# Substitutions in an antibody Fv against a DUF4351 domain

The surface this Fv covers is a mostly helical, charge-rich patch on a DUF4351 domain-containing protein from Pseudomonadota, spanning two helical stretches and an adjoining loop. Every structure and binding outcome here is a computed prediction rather than an assay result.

Target sequence: MMSQFAQDIRKTALQEGRQEGRQEGRQEGEVKGEAKMLLRQLSRRFHPLPDEITERVYGADPNIIESWVDRVLDAKSLDEVFSE

Starting Fv: VH: EVQLQESGPSLVKPSQTLSLTCSVTGDVDSKEDWSWIRKFPGNKLEYMGYISSSNSTEYHPSLKSRISITRDTSKNQHYLQLSSVTTEDTATYYCANRQLVYWGEGTLVTVSA VL: DIVLTQSPATLSVTPGDSVSLSCRASQSVYLALHWYQQKSHESPRLLIKYVDERLSGIPSRFSGSGSGTDFTLSINSVETEDFGMYFCQQSKEDPYTFGGGTKLEIK

Predicted starting complex, target first:
């Protein structure tokens, strides 16, 4: 089950994506918004984020990003977020 | 701010080894990964490869048998060696960081007899 | 290797025109697509990273869009300093690859 925290991140990302989508395309904004919100949470937990992490998130399938969002609250390290 | 500058010969003969140095000045991050890129006549860019802060390397598959990228952290330099060059290696060579945010000025290397 | 195909090869425009440059990837690069400008006798300059994130100092007339395999760089009201080469580049997987470029030139 997705945590309330992960659900809140997803909801906020969808809202931000819709704003950007109205300017550049709705589906594009939703994908980018979710990735940006994940990166904000990763930065809060594990600051500073290496550029490699930004690259990894922006190069990932949205479904995989959702799985990382599910782990971000409980992970003790960046490696745990990105592990299976 | 970071500045990169390539140095080395502008003319190399076929079958020789092309050797270039990139000198990095300014606010240099010791964790940065460093790369080499070349631009052929006709505006084709090729990402040749990079060396990480842990000295691991990743090379373009077409160059893997001929390329070596190394670094000297104490001098803030990284180096390109490309062996067995032919006229097809004539290009402008750039050094950069891995993410291609900081670029050197580029140096034209001509491979000619 | 991921092939990036840019079109058109050349755009001839008058200052003040608005233009769009296309970059298509042979497979999905998701959001890992970047845009560079290279003027004559200069090094490439990163304009936009990750599809739509303008670097500091890049004028707002430059914007990017797309995801997956189809990407666009838009320049709203071209200025004289904008003429030059434009390249897309992917960082989804090694080796990083570039598109063949679009030349933006004065009509």
């Amino acid at each position: 089950m997705m945590s309330q925290f992960a659900q809140d991140i997803r909801k906020t990302a969808l809202q931000e994506g819709r704003q950007e989508g109205r300017q550049e395309g709705r589906q594009e904004g939703e994908v980018k918004g979710e990735a940006k919100m994940l990166l904000r949470q990763l930065s809060r937990r594990f600051h500073p984020l290496p550029d490699e992490i930004t690259e990894r998130v922006y190069g990932a399938d949205p479904n995989i990003i959702e799985s990382w969002v599910d782990r971000v609250l409980d992970a003790k390290s960046l490696d745990e977020v990105f592990s299976e | 701010e970071v500045q990169l500058q390539e140095s080395g010969p502008s003319l190399v003969k076929p079958s020789q080894t092309l050797s270039l140095t990139c000198s990095v000045t300014g606010d240099v991050d010791s964790k940065e990964d460093w790369s080499w890129i070349r631009k052929f006549p006709g505006n084709k860019l090729e990402y040749m490869g990079y060396i990480s802060s842990s000295n691991s390397t990743e090379y373009h598959p077409s160059l893997k048998s001929r390329i070596s990228i190394t670094r000297d952290t104490s001098k803030n330099q990284h180096y390109l060696q490309l062996s067995s060059v032919t006229t097809e290696d004539t290009a402008t060579y750039y050094c950069a960081n891995r993410q291609l945010v900081y670029w050197g000025e580029g140096t034209l290397v001509t491979v000619s007899a | 290797d991921i092939v990036l195909t840019q079109s058109p090869a050349t755009l001839s425009v008058t200052p003040g025109d608005s233009v769009s440059l296309s970059c298509r990837a042979s497979q999905s690069v998701y959001l890992a697509l970047h845009w560079y400008q290279q003027k004559s006798h200069e090094s490439p300059r990163l304009l936009i990273k990750y599809v739509d994130e303008r670097l500091s100092g890049i004028p707002s007339r430059f914007s990017g869009s797309g995801s997956g395999t189809d990407f666009t760089l838009s320049i709203n009201s071209v200025e004289t300093e904008d003429f030059g080469m434009y390249f897309c580049q992917q960082s989804k997987e090694d080796p990083y690859t570039f598109g063949g470029g679009t030349k933006l030139e004065i009509k």

Numbering is sequential along each chain. Binder residues are marked VH or VL, and unmarked ones belong to the target. Each design is compared with the template, meaning the best design so far.

## The VL loops around Tyr58 and Gly59

VL lysine 92 to arginine is flagged as probably neutral for predicted affinity. In CDR-L3, lysine only grazes Gly59, whereas arginine rests against it and hydrogen bonds to its backbone. VL Leu31 meanwhile loses contact with Val31, and the template stays as it is.

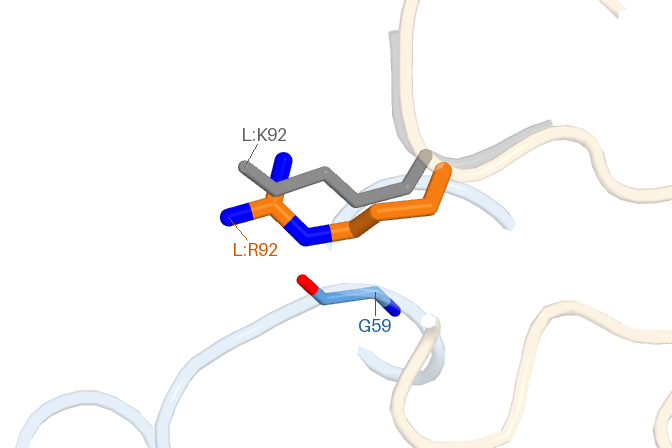
VL lysine 92 to arginine beside Gly59, with the old side chain gray, the new one orange and the target blue. Dashes in these pictures mark polar contacts in a single prediction; some don't hold up in repeat predictions, and the text doesn't count them.

With VL tyrosine 30 to arginine, predicted binding is judged worse than the template's. This CDR-L1 ring lies across Gly59, Ala60, Asp61 and Pro62, while the arginine design cannot be placed reliably. A broad ring probably covers this loop better than a flexible charged chain.

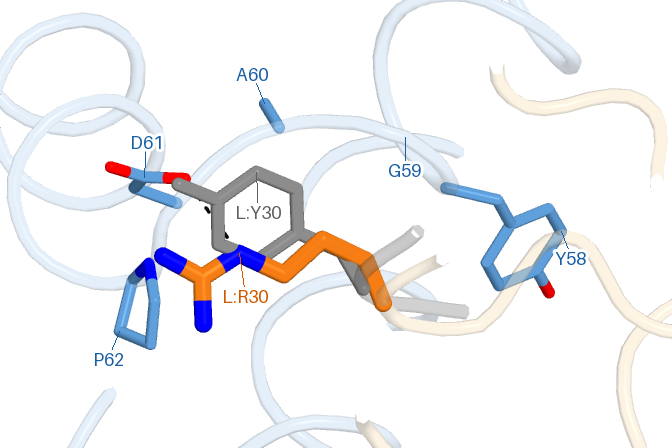
VL tyrosine 30 to arginine, with the target loop from Tyr58 to Pro62.

VL valine 29 to proline: a worse binder, by prediction. Valine only brushes Tyr58 and Gly59, and the proline design has no dependable placement. Lost contacts explain little, but proline may distort CDR-L1.

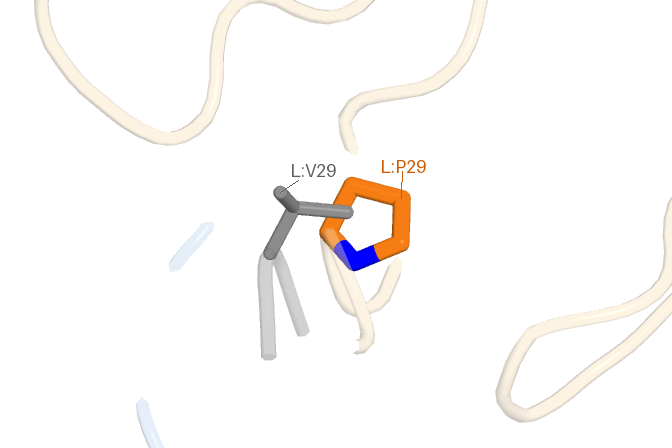
VL valine 29 to proline, with no target residue near enough to draw.

Modeling suggests that, with VL alanine 32 to leucine, the binder gains affinity. Alanine offers a backbone hydrogen bond to Tyr58, while leucine instead nestles against Glu55, Tyr58 and Gly59. The added nonpolar surface seems to outweigh that bond and two other lost contacts, VL Leu31 with Val31 and VL Tyr50 with Glu55. This becomes the template.

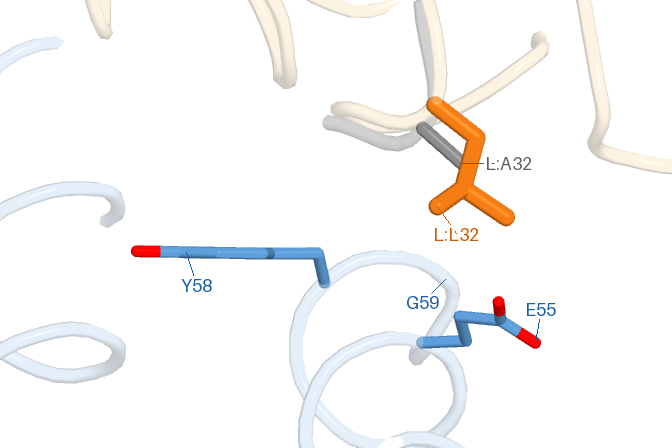
VL alanine 32 to leucine among Glu55, Tyr58 and Gly59.

Once VL tyrosine 50 to phenylalanine is introduced, the predicted interaction weakens sharply. The CDR-L2 tyrosine sits against Thr54 and Tyr58, and without its hydroxyl the model finds no convincing arrangement. The template shows no hydrogen bond from that hydroxyl to the target, so the contacts leave this loss unexplained.

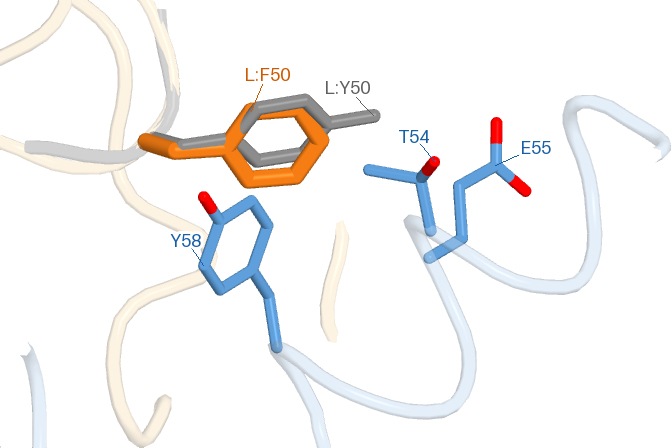
VL tyrosine 50 to phenylalanine, overlaid on the template's pose, near Thr54, Glu55 and Tyr58.

VL glutamate 53 to valine is flagged as making little predicted difference. Glutamate leans on Tyr58 and hydrogen bonds to it, while valine hardly reaches it, and VL Asp52 now sits near the like-charged Glu20. That hydrogen bond appears dispensable here, though the template keeps glutamate.

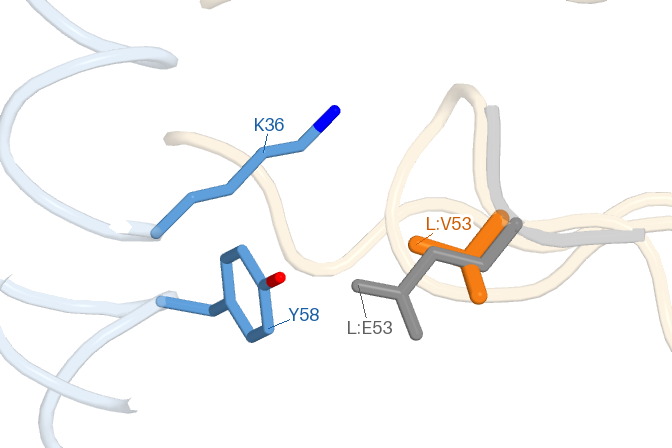
VL glutamate 53 to valine near Lys36 and Tyr58.

The VL leucine 32 to aspartate design is judged far worse in predicted binding. Leucine contacts Glu55, Tyr58 and Gly59, whereas aspartate leaves the complex without a trustworthy pose. Burying a carboxylate beside Glu55 would plausibly cost both desolvation and charge repulsion.

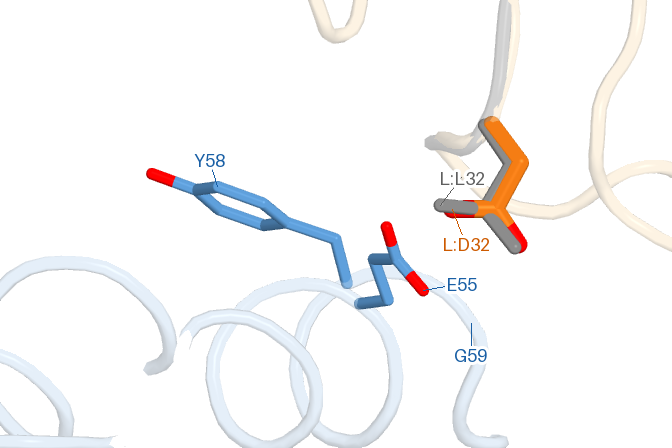
VL leucine 32 to aspartate, overlaid on the template's pose, with Glu55, Tyr58 and Gly59.

## CDR-H3, CDR-L3 and their neighbors

VH glutamine 99 to arginine: a better predicted binder. In the template, this CDR-H3 glutamine only skims Glu55. Arginine lies against Asp51 and Glu55 and forms salt bridges with both, so its reach and charge seem well matched to this acidic helix face. The substitution is carried forward.

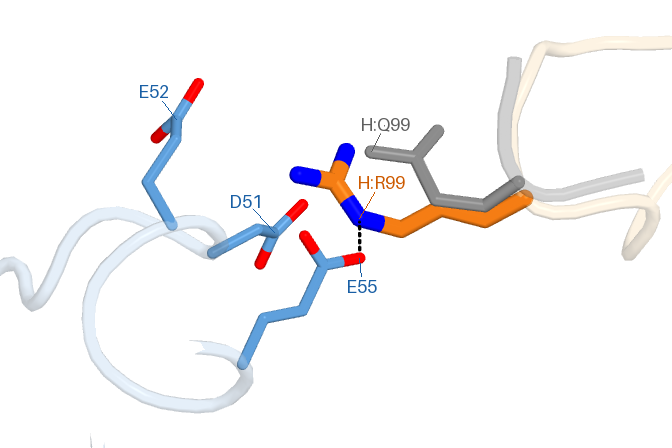
VH glutamine 99 to arginine facing Asp51, Glu52 and Glu55.

Modeling suggests that, with VL lysine 92 to arginine on this newer template, the binder retains about the same affinity. Both side chains merely graze Gly59, and the earlier backbone hydrogen bond does not appear. Lysine stays.

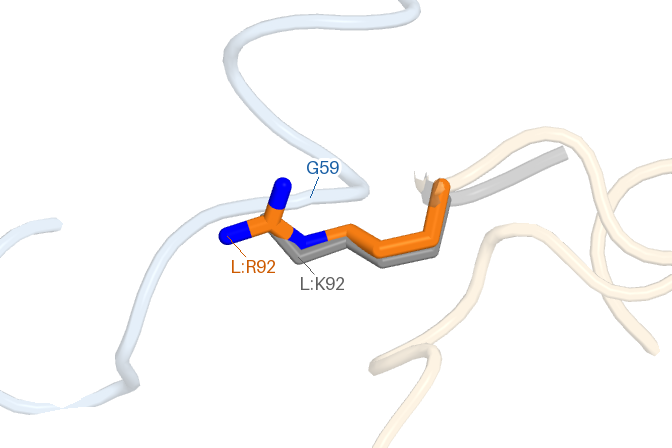
VL lysine 92 to arginine next to Gly59.

Once VH serine 30 to aspartate, VH valine 101 to threonine, VL leucine 32 to valine and VL lysine 92 to arginine are introduced together, the predicted interaction strengthens. Neither VH position touches the target steadily, before or after. VL Val32 keeps Glu55 and Tyr58 but gives up Gly59, which VL Arg92 now contacts and hydrogen bonds through the backbone.

Elsewhere, VL Glu53 gains a salt bridge to Lys36 and VL Ser91 a hydrogen bond to Glu55, while VH Asp33 comes near the like-charged Glu52. VH Arg98 loses its bridge to Glu55, and VH Arg99 loses its bridge to Asp51 and its snug fit against Glu55. No single substitution can take the credit, and all four enter the template.

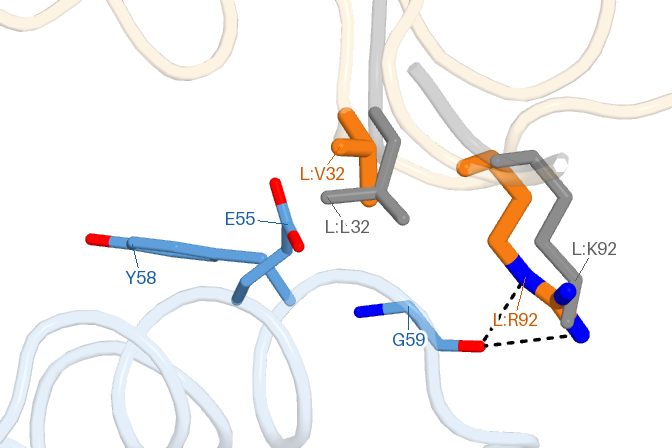
VL leucine 32 to valine and VL lysine 92 to arginine, with Glu55, Tyr58 and Gly59.

The combination of VH arginine 98 to leucine, VL tyrosine 30 to leucine, VL leucine 31 to tyrosine and VL serine 91 to asparagine is flagged for a large predicted affinity loss. In the template, VH Arg98 brushes Glu52 and Glu55, VL Tyr30 covers the target loop, VL Leu31 contacts Lys32 and Tyr58, and VL Ser91 bonds to Glu55. The new design has no reliable pose, and the blame cannot be apportioned.

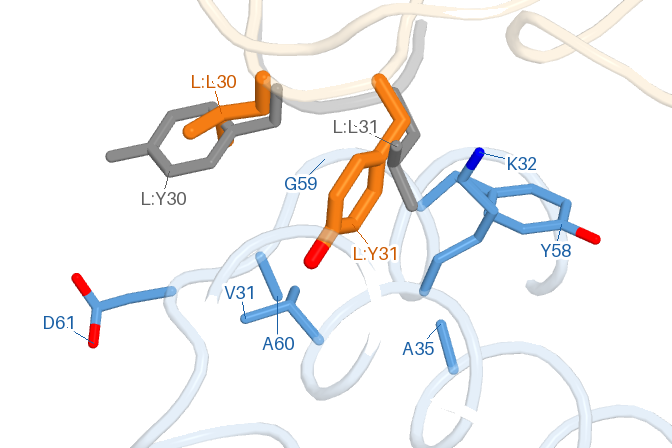
VL leucine 31 to tyrosine and VL tyrosine 30 to leucine, overlaid on the template's pose, near Lys32 and Tyr58 to Asp61.

A design with VH arginine 98 to lysine, VH arginine 99 to leucine, VL tyrosine 50 to glutamine and VL serine 91 to lysine is judged far worse in predicted binding. All four original residues touch Glu55, and the model cannot settle on a placement for their replacements. Losing the VH Arg99 salt bridge and the VL Tyr50 ring are plausible causes, though neither is isolated here.

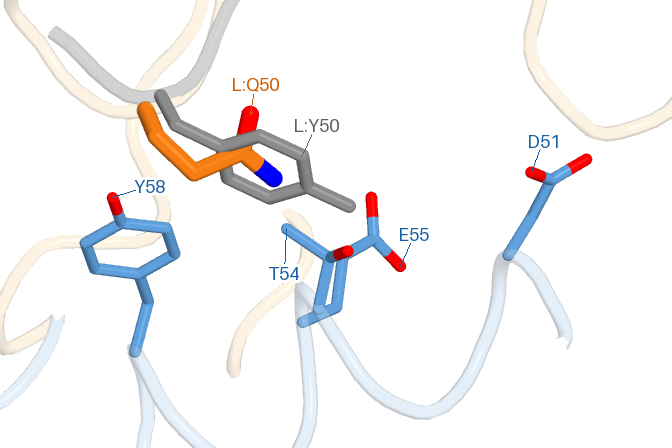
VL tyrosine 50 to glutamine near Asp51, Thr54, Glu55 and Tyr58.

VL serine 91 to histidine: no real change in predicted binding. Histidine preserves the hydrogen bond to Glu55 and also presses against it, while VL Val32 loses its own contact there. This looks like an even trade, and serine remains.

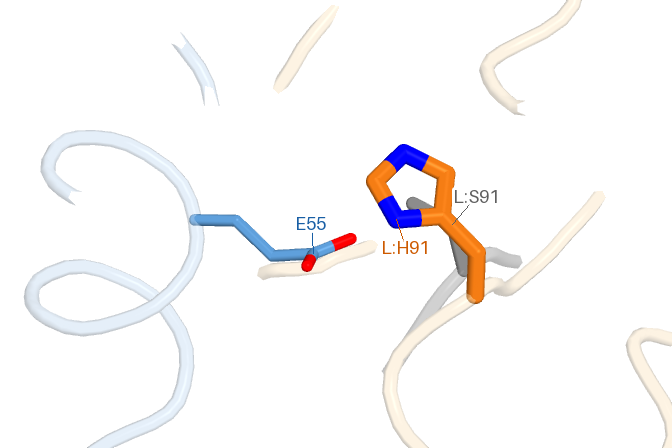
VL serine 91 to histidine beside Glu55.

Modeling suggests that, with VH arginine 99 to lysine, VL tyrosine 30 to arginine, VL tyrosine 50 to arginine and VL serine 91 to phenylalanine, the binder loses much of its affinity. Two contacting rings and a hydrogen bond donor to Glu55 go at once, and no credible pose emerges. Added positive charge apparently cannot compensate, but the VH lysine cannot be judged separately.

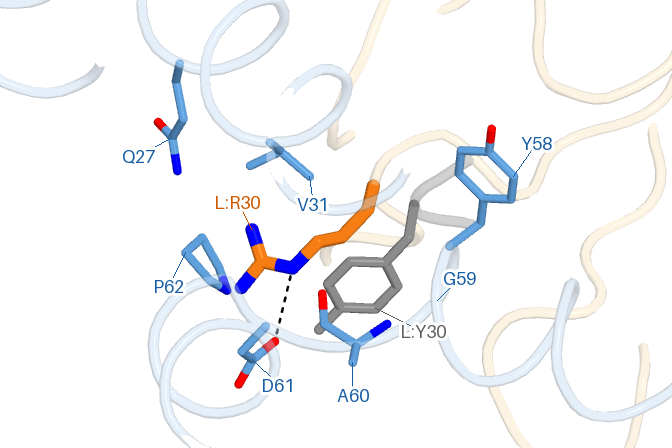
VL tyrosine 30 to arginine near Gln27, Val31 and Tyr58 to Pro62.

## CDR-L1 and CDR-H3 side chains

Once VL tyrosine 30 to glycine is introduced, the predicted interaction weakens. Coverage of Gly59, Ala60 and Asp61 gives way to a faint touch on Tyr58. Together with the arginine result, this suggests that the ring itself is useful.

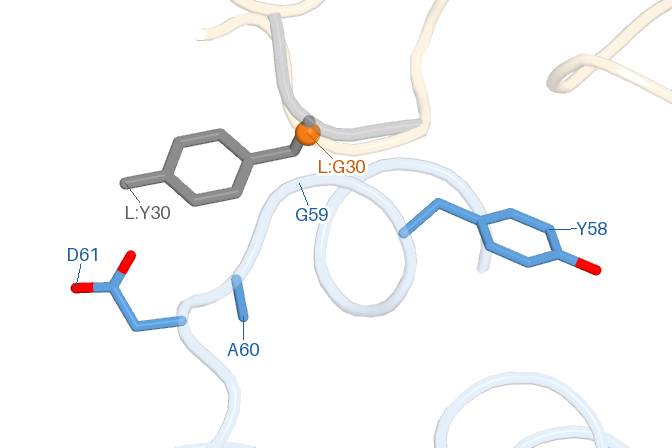
VL tyrosine 30 to glycine, with Tyr58, Gly59, Ala60 and Asp61.

VH arginine 99 to asparagine is flagged for a large drop in predicted affinity. Arginine contacts Asp51 and bridges to Glu55, while the short, neutral asparagine scarcely reaches Asp51. VH Arg98 picks up a bridge to Glu55 and VH Asp33 leaves Glu52, but VL Glu53 loses its bridge to Lys36. As the glutamine comparison also suggests, an amide seems a poor stand-in for arginine here.

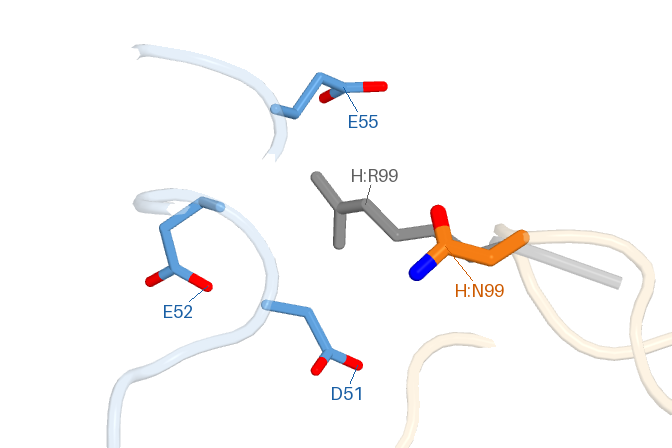
VH arginine 99 to asparagine facing Asp51, Glu52 and Glu55.

With VL leucine 31 to serine, predicted binding is judged worse. Serine retains the contacts with Lys32 and Tyr58, including the backbone hydrogen bond to Tyr58. VL Tyr50 gains a backbone-mediated bond to Lys32 and VH Asp33 moves away from Glu52, but the bridge from VL Glu53 to Lys36 disappears. That loss and serine's smaller nonpolar surface may explain the result.

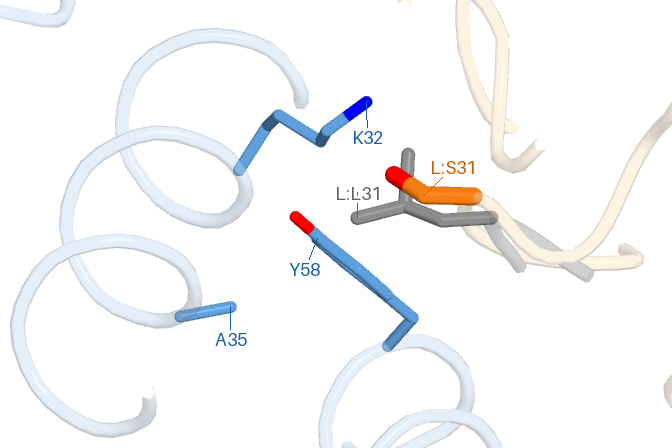
VL leucine 31 to serine near Lys32, Ala35 and Tyr58.

## What the target wants

The best design overall carries VH Asp30, VH Arg99, VH Thr101, VL Val32 and VL Arg92. It is predicted to bind far better than the starting Fv, with moderate confidence in the modeled interface.

Best design: VH: EVQLQESGPSLVKPSQTLSLTCSVTGDVDDKEDWSWIRKFPGNKLEYMGYISSSNSTEYHPSLKSRISITRDTSKNQHYLQLSSVTTEDTATYYCANRRLTYWGEGTLVTVSA VL: DIVLTQSPATLSVTPGDSVSLSCRASQSVYLVLHWYQQKSHESPRLLIKYVDERLSGIPSRFSGSGSGTDFTLSINSVETEDFGMYFCQQSREDPYTFGGGTKLEIK

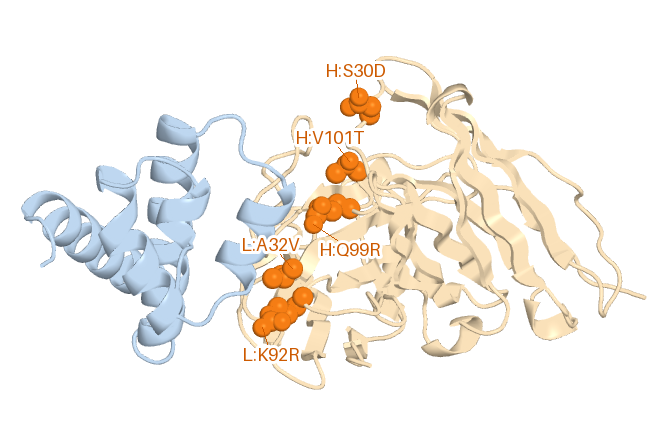
The whole final complex, with the target pale blue, the binder pale orange and side chains that differ from the start as orange spheres.

The predictions favor an interface centered on Glu55 and Tyr58. They favor arginine at VH 99 facing Asp51 and Glu55, tyrosine at VL 50 against Thr54 and Tyr58, and tyrosine at VL 30 over the target loop. Beside Tyr58, they prefer nonpolar side chains: leucine at VL 31 and leucine or valine at VL 32.

The edges look more forgiving. VL 91 accepts serine or histidine as a partner for Glu55, and VL 92 accepts lysine or arginine. VL Asp52 and VL Glu53 pair with the target's lysines, although valine at VL 53 is tolerated on an earlier template.

The predictions argue against aspartate at VL 32, proline at VL 29, serine at VL 31, asparagine at VH 99, and replacing either contact tyrosine, even with phenylalanine at VL 50.